Client: The target is UPF0235 protein GCM10007047_12770 from Cerasicoccus arenae: MALMIRIFASPKASRTEIAGWQEDTLKVRIAAPPVDGQANTELVKFLAKHLGLPKRAVTIVSGEGGRRKVIAVEEMSTTELMAKLPPR

The starting minibinder has 93 residues: SFRRHLRELRREVERSGNRELMRLVNELELARMSPRMQRAIGRIFARIARRIAAAGGRLSEAMIRQIKSVFRVMLDAAAEEANEEEEERRHHQ

Here is the predicted structure of the unmutated complex.
Amino acid sequence: MALMIRIFASPKASRTEIAGWQEDTLKVRIAAPPVDGQANTELVKFLAKHLGLPKRAVTIVSGEGGRRKVIAVEEMSTTELMAKLPPR
Amino acid sequence: SFRRHLRELRREVERSGNRELMRLVNELELARMSPRMQRAIGRIFARIARRIAAAGGRLSEAMIRQIKSVFRVMLDAAAEEANEEEEERRHHQ
């Protein structure tokens, strides 16, 4: 079953990294320019690598053109996912 | 395609007899979604439908909660995207 994550993405960072939670939204800094294709590609690549998943398991569901995004994560349990993200 | 996956999802939810999931599916059918969102969500619908079918329409309470959560996030995302498109139209008029 797909797990849904709300993301707030901040482009133009020096490195791509998870910056923690703000309520139910995961803040992620993106080391790519704010051209939607590049920042989105970097975000998906980073999350897949961070979670140990293939890129196909990480999909932007909403917000491709904006900083607020919804991402679906598949091939991972809720317990596994929460263990790889910072505590809330 | 998105519409085929949604029809398949509807059929499996109807077979399960769960009224609350059926109401959410009805909302999903009425929601305005961009072609990009439809492509992303359609695959997820197909997987949920297959999981419901594999359970023989008998859904555990935990599975029902998980499906409801996914549907609610999708509905929220669709509403947010539609609102953003409305604001874009106003700026171009």
């Amino acid at each position: 079953m797909a797990l849904m994550i709300r993301i707030f993405a901040s482009p133009k960072a020096s490195r791509t990294e998870i910056a923690g939670w703000q309520e139910d939204t995961l803040k992620v800094r993106i080391a790519a320019p704010p051209v939607d294709g590049q920042a989105n590609t970097e975000l998906v690549k980073f999350l897949a690598k961070h979670l140990g998943l293939p890129k196909r398991a990480v999909t932007i569901v909403s917000g491709e053109g904006g900083r607020r995004k919804v991402i679906a994560v598949e091939e991972m349990s809720t317990t596994e996912l929460m263990a790889k993200l910072p505590p809330r | 395609s998105f519409r085929r996956h949604l029809r398949e999802l509807r059929r499996e939810v109807e077979r399960s007899g769960n009224r609350e999931l059926m109401r959410l599916v009805n909302e999903l059918e009425l929601a305005r979604m961009s072609p990009r969102m439809q492509r992303a969500i359609g695959r997820i619908f197909a997987r949920i439908a297959r999981r419901i079918a594999a359970a023989g329409g008998r859904l555990s309470e935990a599975m029902i909660r998980q499906i409801k959560s996914v549907f609610r996030v999708m509905l929220d995302a669709a509403a947010e995207e539609a609102n953003e498109e409305e604001e874009e139209r106003r700026h171009h008029q």

Where do they meet?

Consultant: Binder helices 3 and 4 lie against the target's strands around M4, R6 and V61, and its loop residues M1, A2, E64 and E74. All structures and effects here are computed, and none is confirmed by experiment. Each candidate is compared with the parent, the best design so far.

Client: What do E12L, R36A and V73M do together?

Consultant: Predicted affinity is about level, so the parent stays. In helix 3, alanine 36 gives up a salt bridge to target E64. In helix 4, methionine 73 keeps contact with target M4 but not target V70. Position 12, in helix 1, has no lasting contact either way.

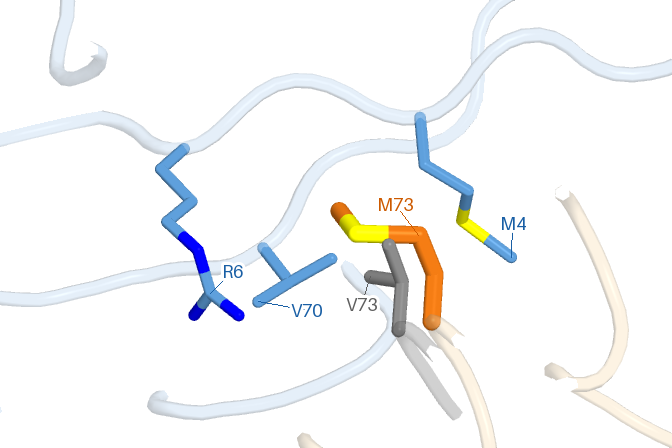
V73M beside target M4, R6 and V70, with the old side chain gray, the new one orange and target residues blue. These views use one predicted model apiece and draw its polar contacts as dashes; the text goes by what most predictions agree on, which may be fewer bonds.

Client: And R36A with I41V, both in helix 3?

Consultant: This candidate comes out far ahead in the prediction and becomes the parent. Both side chains shrink, largely withdrawing from target E64 and V61 respectively. Meanwhile binder M37 moves onto target V61, I48 reaches target M1, and E81 hydrogen-bonds to the target's G63 backbone. Less bulk may let the helices settle differently, though neither substitution is isolated.

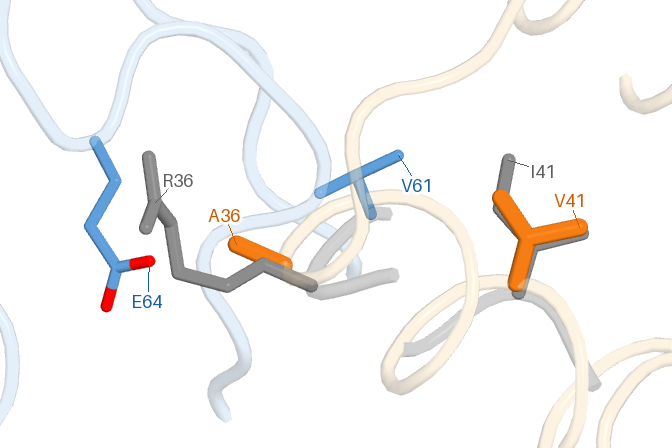
R36A and I41V with target V61 and E64.

Client: How about A40I, R51Y and E81R?

Consultant: They score far below the parent, and the pose shifts. Isoleucine 40 adds target T59 to its V61 contact, and tyrosine 51 stays on target M1. Arginine 81 trades the backbone hydrogen bond for a salt bridge with target E64, while binder R47 loses its bridge to target E74. The new contacts apparently cannot replace the old arrangement.

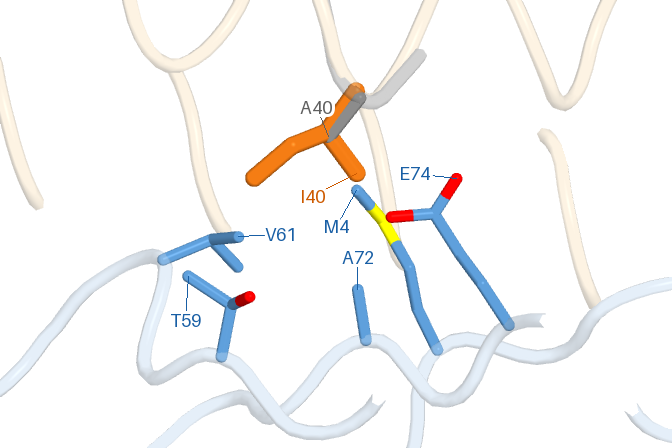
A40I with target M4, T59, V61, A72 and E74, the old binder overlaid on the new pose.

Client: What about L30R in helix 2 with I48A in helix 3?

Consultant: The pair is predicted to impair binding. Position 30 has no persistent target contact before or after, and alanine 48 still meets target M1. A smaller hydrophobic surface or poorer packing within the binder could be responsible, but the contacts don't settle it.

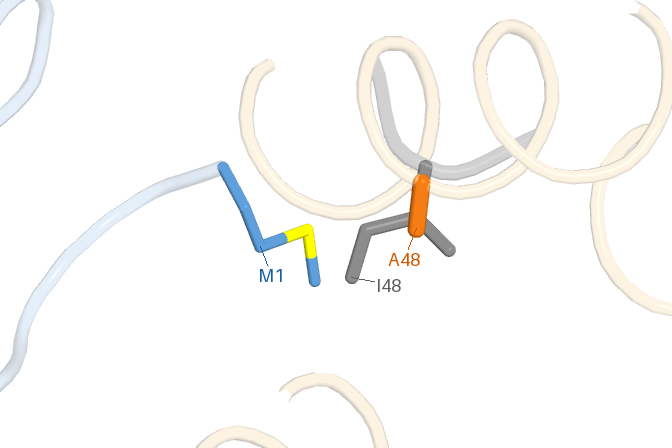
I48A next to target M1.

Client: Suppose helix 3 takes R43H, I44V and R47H.

Consultant: It is much less likely to bind, by the model, which finds no reliable pose. In the parent, R43 hydrogen-bonds to target T59, I44 rests against target A2, and R47 forms a salt bridge with target E74. Histidine is shorter than arginine and mostly uncharged, so reach and charge may both be missed.

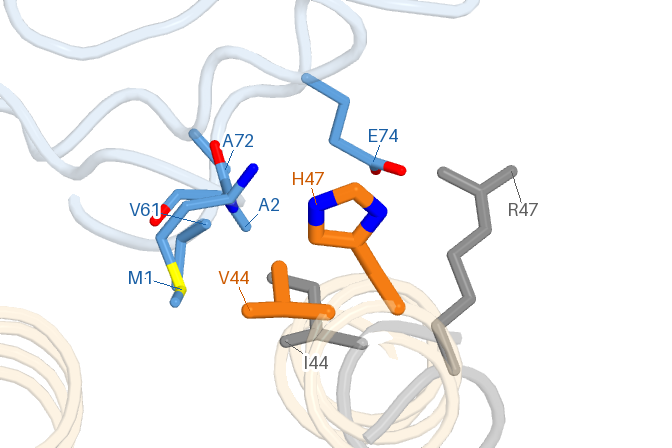
R47H and I44V with target M1, A2, V61, A72 and E74.

Client: What happens with V70I, V73M and E80Q in helix 4?

Consultant: Predicted affinity rises, and all three carry forward. Isoleucine 70 packs against target M1, which valine only grazed, and methionine 73 extends from target M4 to R6. Glutamine 80 gives up a salt bridge with that R6. Fuller hydrophobic packing plausibly outweighs the loss, though V73M brought no net gain in its earlier combination.

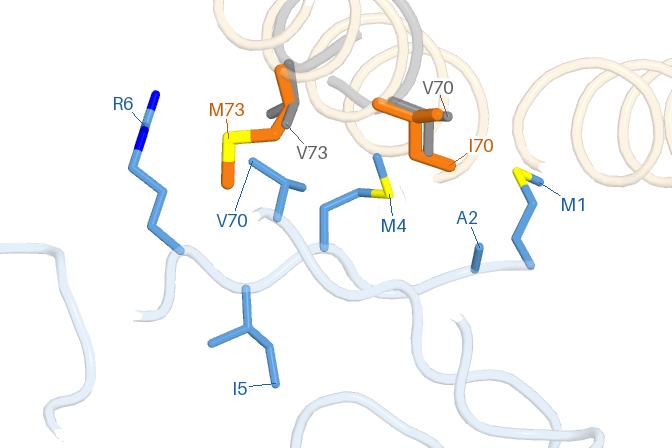
V73M and V70I with target M1, A2, M4, I5, R6 and V70.

Client: And I44F, M73F and E84R?

Consultant: That candidate falls far behind in the prediction. Phenylalanine 44 spreads from target A2 to T59, A72 and E74, while binder R43 loses its hydrogen bond to T59. Phenylalanine 73 keeps methionine's partners, and position 84 stays peripheral. Rigid rings may fit poorly here despite touching more of the target.

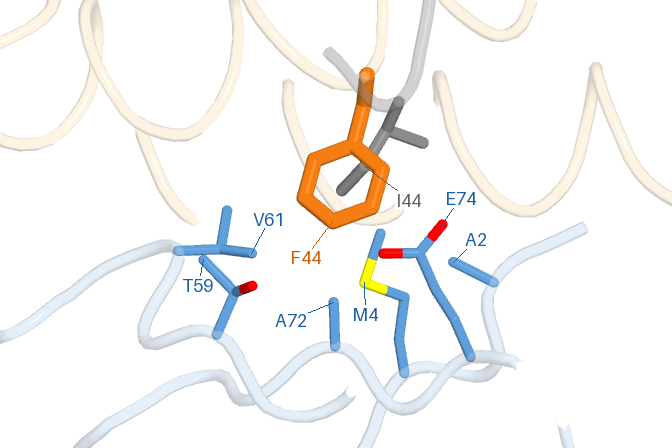
I44F among target A2, M4, T59, V61, A72 and E74.

Client: How do A40N and A77G fare?

Consultant: They are predicted to improve binding and give the new parent. Where alanine 40 leaned on target V61, asparagine hydrogen-bonds to the target's I60 backbone and to E64. An amide suits exposed backbone because it can both donate and accept hydrogen bonds. Glycine 77 largely releases target V70, which binder M73 now reaches. Either substitution could contribute.

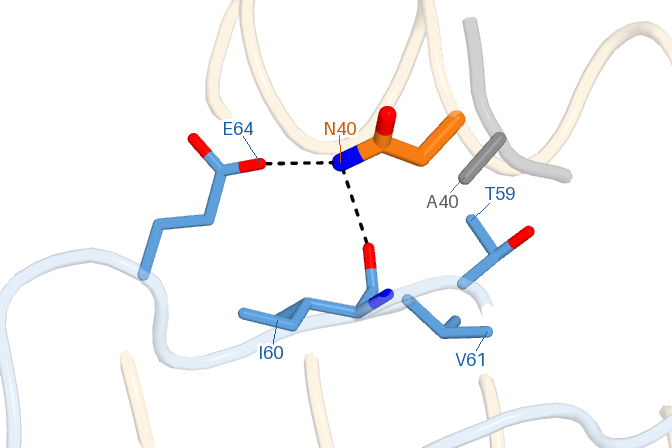
A40N with target T59, I60, V61 and E64.

Client: What if helix 3 gets R47Y and R51Y?

Consultant: Predicted affinity falls. Tyrosine 47 leaves target E74 and joins position 51 on target M1. Binder R43 takes over the salt bridge to E74, but apparently that does not make up for replacing the two arginines.

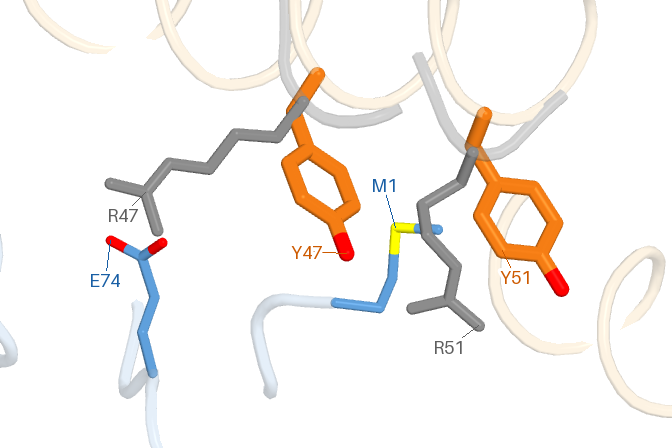
R47Y and R51Y with target M1 and E74.

Client: And M73W, D76W and G77S in helix 4?

Consultant: The candidate scores far below the parent, with no dependable placement. The parent's M73 lies across target M4, I5, R6 and V70, and its D76 pairs with target R6. Two tryptophans probably crowd that patch while removing the charge pair, and serine adds bulk where glycine had none.

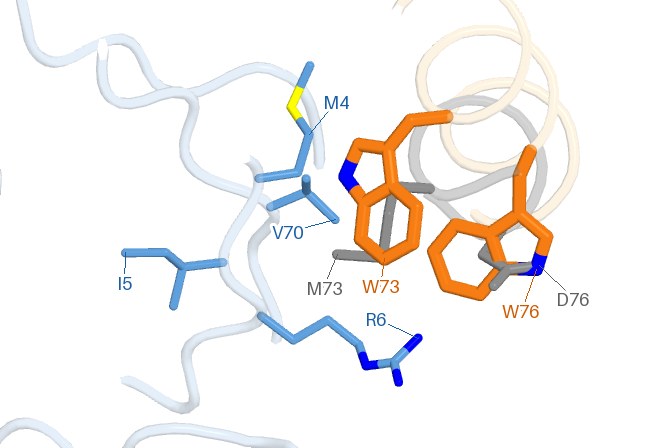
M73W and D76W with target M4, I5, R6 and V70.

Client: What about I44V with E81D?

Consultant: Together they are predicted to impair binding severely. Position 44 had only slight contact, and valine retains just a brush with target A72. Aspartate 81, one carbon shorter than glutamate, keeps the hydrogen bond to the target's G63 backbone but loses the packing against S62 and G63.

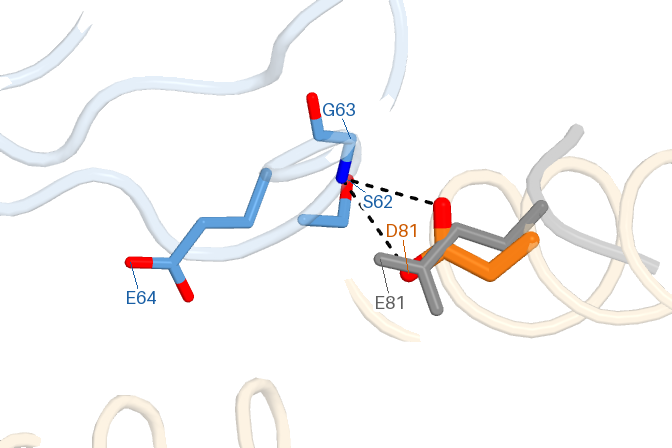
E81D beside target S62, G63 and E64.

Client: And E81D with S34P instead?

Consultant: Predicted affinity drops steeply. Loop position 34 makes no stable contact as either residue, though proline could constrain the backbone. Aspartate keeps the hydrogen bond and target S62, but again loses packing on target G63. The shared substitution suggests that glutamate's length matters, although E81D never appears alone.

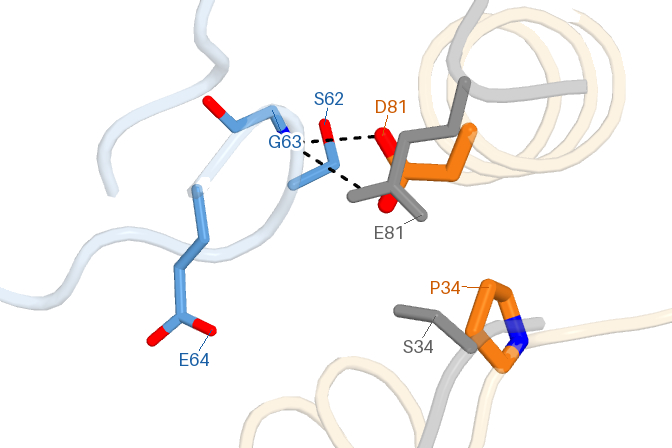
E81D and S34P with target S62, G63 and E64.

Client: How does A36R with E84W compare?

Consultant: It comes out well behind in the prediction, by a large margin. Arginine 36 restores the salt bridge to target E64, while binder N40 loses its hydrogen bond to that residue, so the two may compete. Tryptophan 84, which settles against target G65 where glutamate made only marginal contacts, could also be responsible.

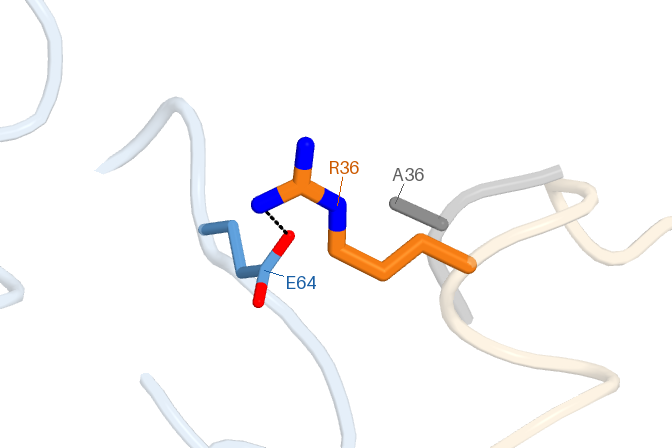
A36R with target E64.

Client: What do R51F and E81H do?

Consultant: By the model, binding becomes far less likely, and no pose is trustworthy. The parent's R51 lies against target M1, and its E81 against target S62 and G63. Histidine may be unable to reproduce glutamate's backbone hydrogen bond, but the ring at 51 is also a suspect.

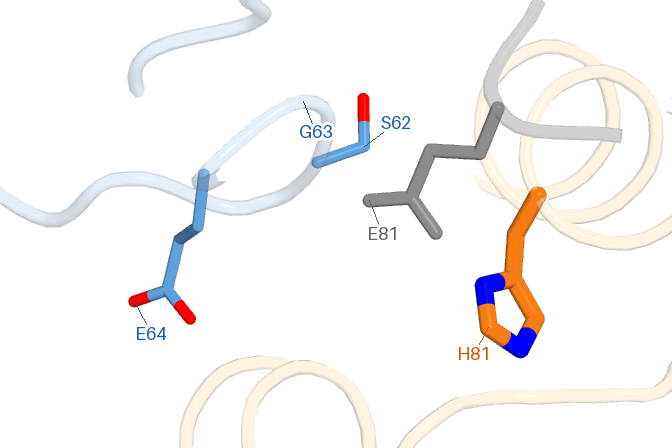
E81H with target S62, G63 and E64.

Client: And A36V, I44T and M73Y?

Consultant: They score far below the parent, without a convincing pose. Positions 36 and 44 had little target contact, whereas M73 covered the patch around target M4. All three aromatic replacements at 73 come in poorly scoring candidates, hinting that methionine's flexibility matters, though each has other substitutions alongside.

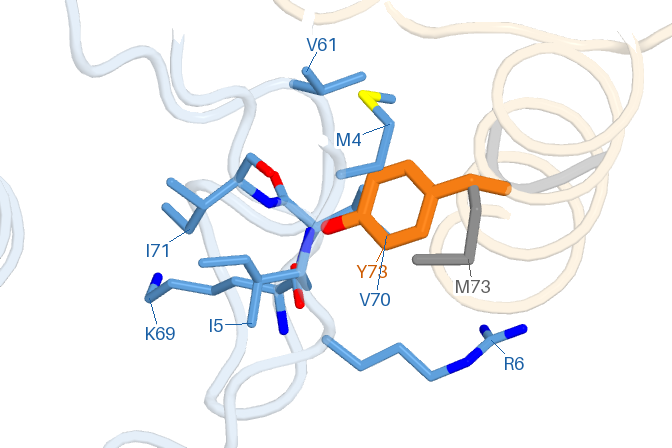
M73Y, overlaid on the earlier design's pose, with target M4, I5, R6, V61, K69, V70 and I71.

Client: How about M37I and Q80D?

Consultant: The pair comes out behind in the prediction. Isoleucine 37 adds target I60 and E64 to methionine's V61 and S62, but binder N40 loses its hydrogen bond to E64 and binder E81 leaves S62. Aspartate 80 loses glutamine's contact with target R68, perhaps because it is too short despite its complementary charge.

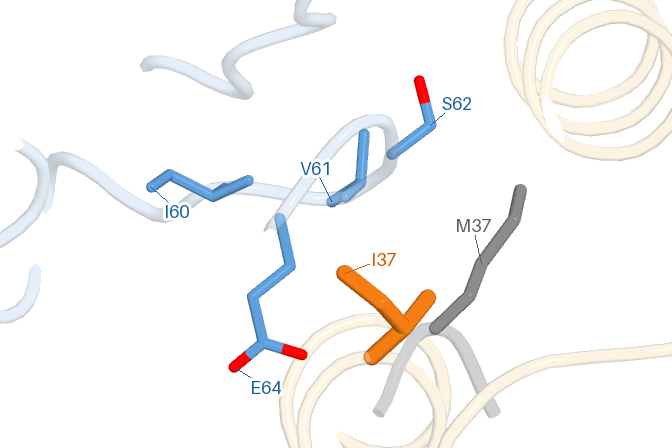
M37I with target I60, V61, S62 and E64.

Client: And Q66V with D76E, in helix 4?

Consultant: Predicted affinity falls. Valine 66 meets target M1 more fully than glutamine did, and glutamate 76 keeps the salt bridge to target R6 while adding packing. The contacts don't explain this decline.

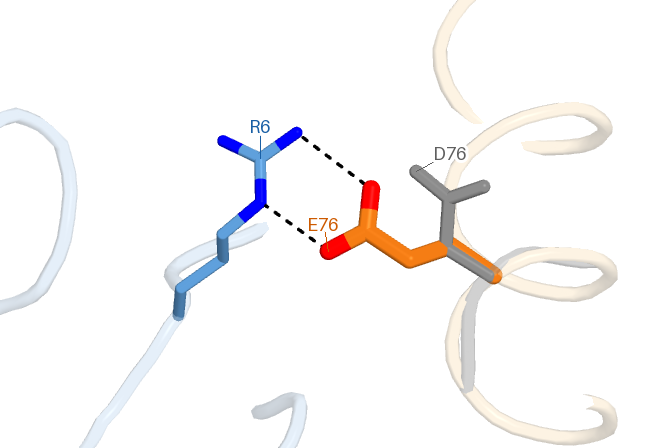
D76E beside target R6.

Client: Which design is best overall?

Consultant: The one carrying R36A, A40N, I41V, V70I, V73M, A77G and E80Q. It scores far above the start, and its predicted interface is confident.

Its sequence is: SFRRHLRELRREVERSGNRELMRLVNELELARMSPAMQRNVGRIFARIARRIAAAGGRLSEAMIRQIKSIFRMMLDGAAQEANEEEEERRHHQ

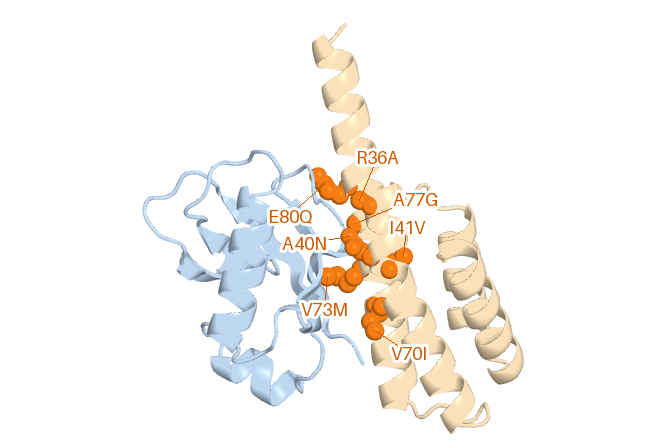
The final complex, target pale blue and binder pale orange, with side chains that differ from the start as orange spheres.

Client: So what does this target want from a binder?

Consultant: The predictions favor aliphatic and methionine side chains over the target's N-terminal residues: binder M63, I67 and I70 on target M1, joined by R51, and flexible M73 across target M4 to R6. Binder M37 covers target V61 and S62. They also favor polar groups that reach the target's backbone, N40 to I60 and E81 to G63, and two salt bridges, binder R47 to target E74 and binder D76 to target R6. Binder Q80 rests on target R68, while positions 36, 41 and 77 stay small.

With the caution that substitutions come in groups, the predictions argue against aromatic rings at 47, 51 and 73, and against replacing I44 or E81. An added contact or salt bridge is not enough in itself, particularly when an existing hydrogen bond is lost with it.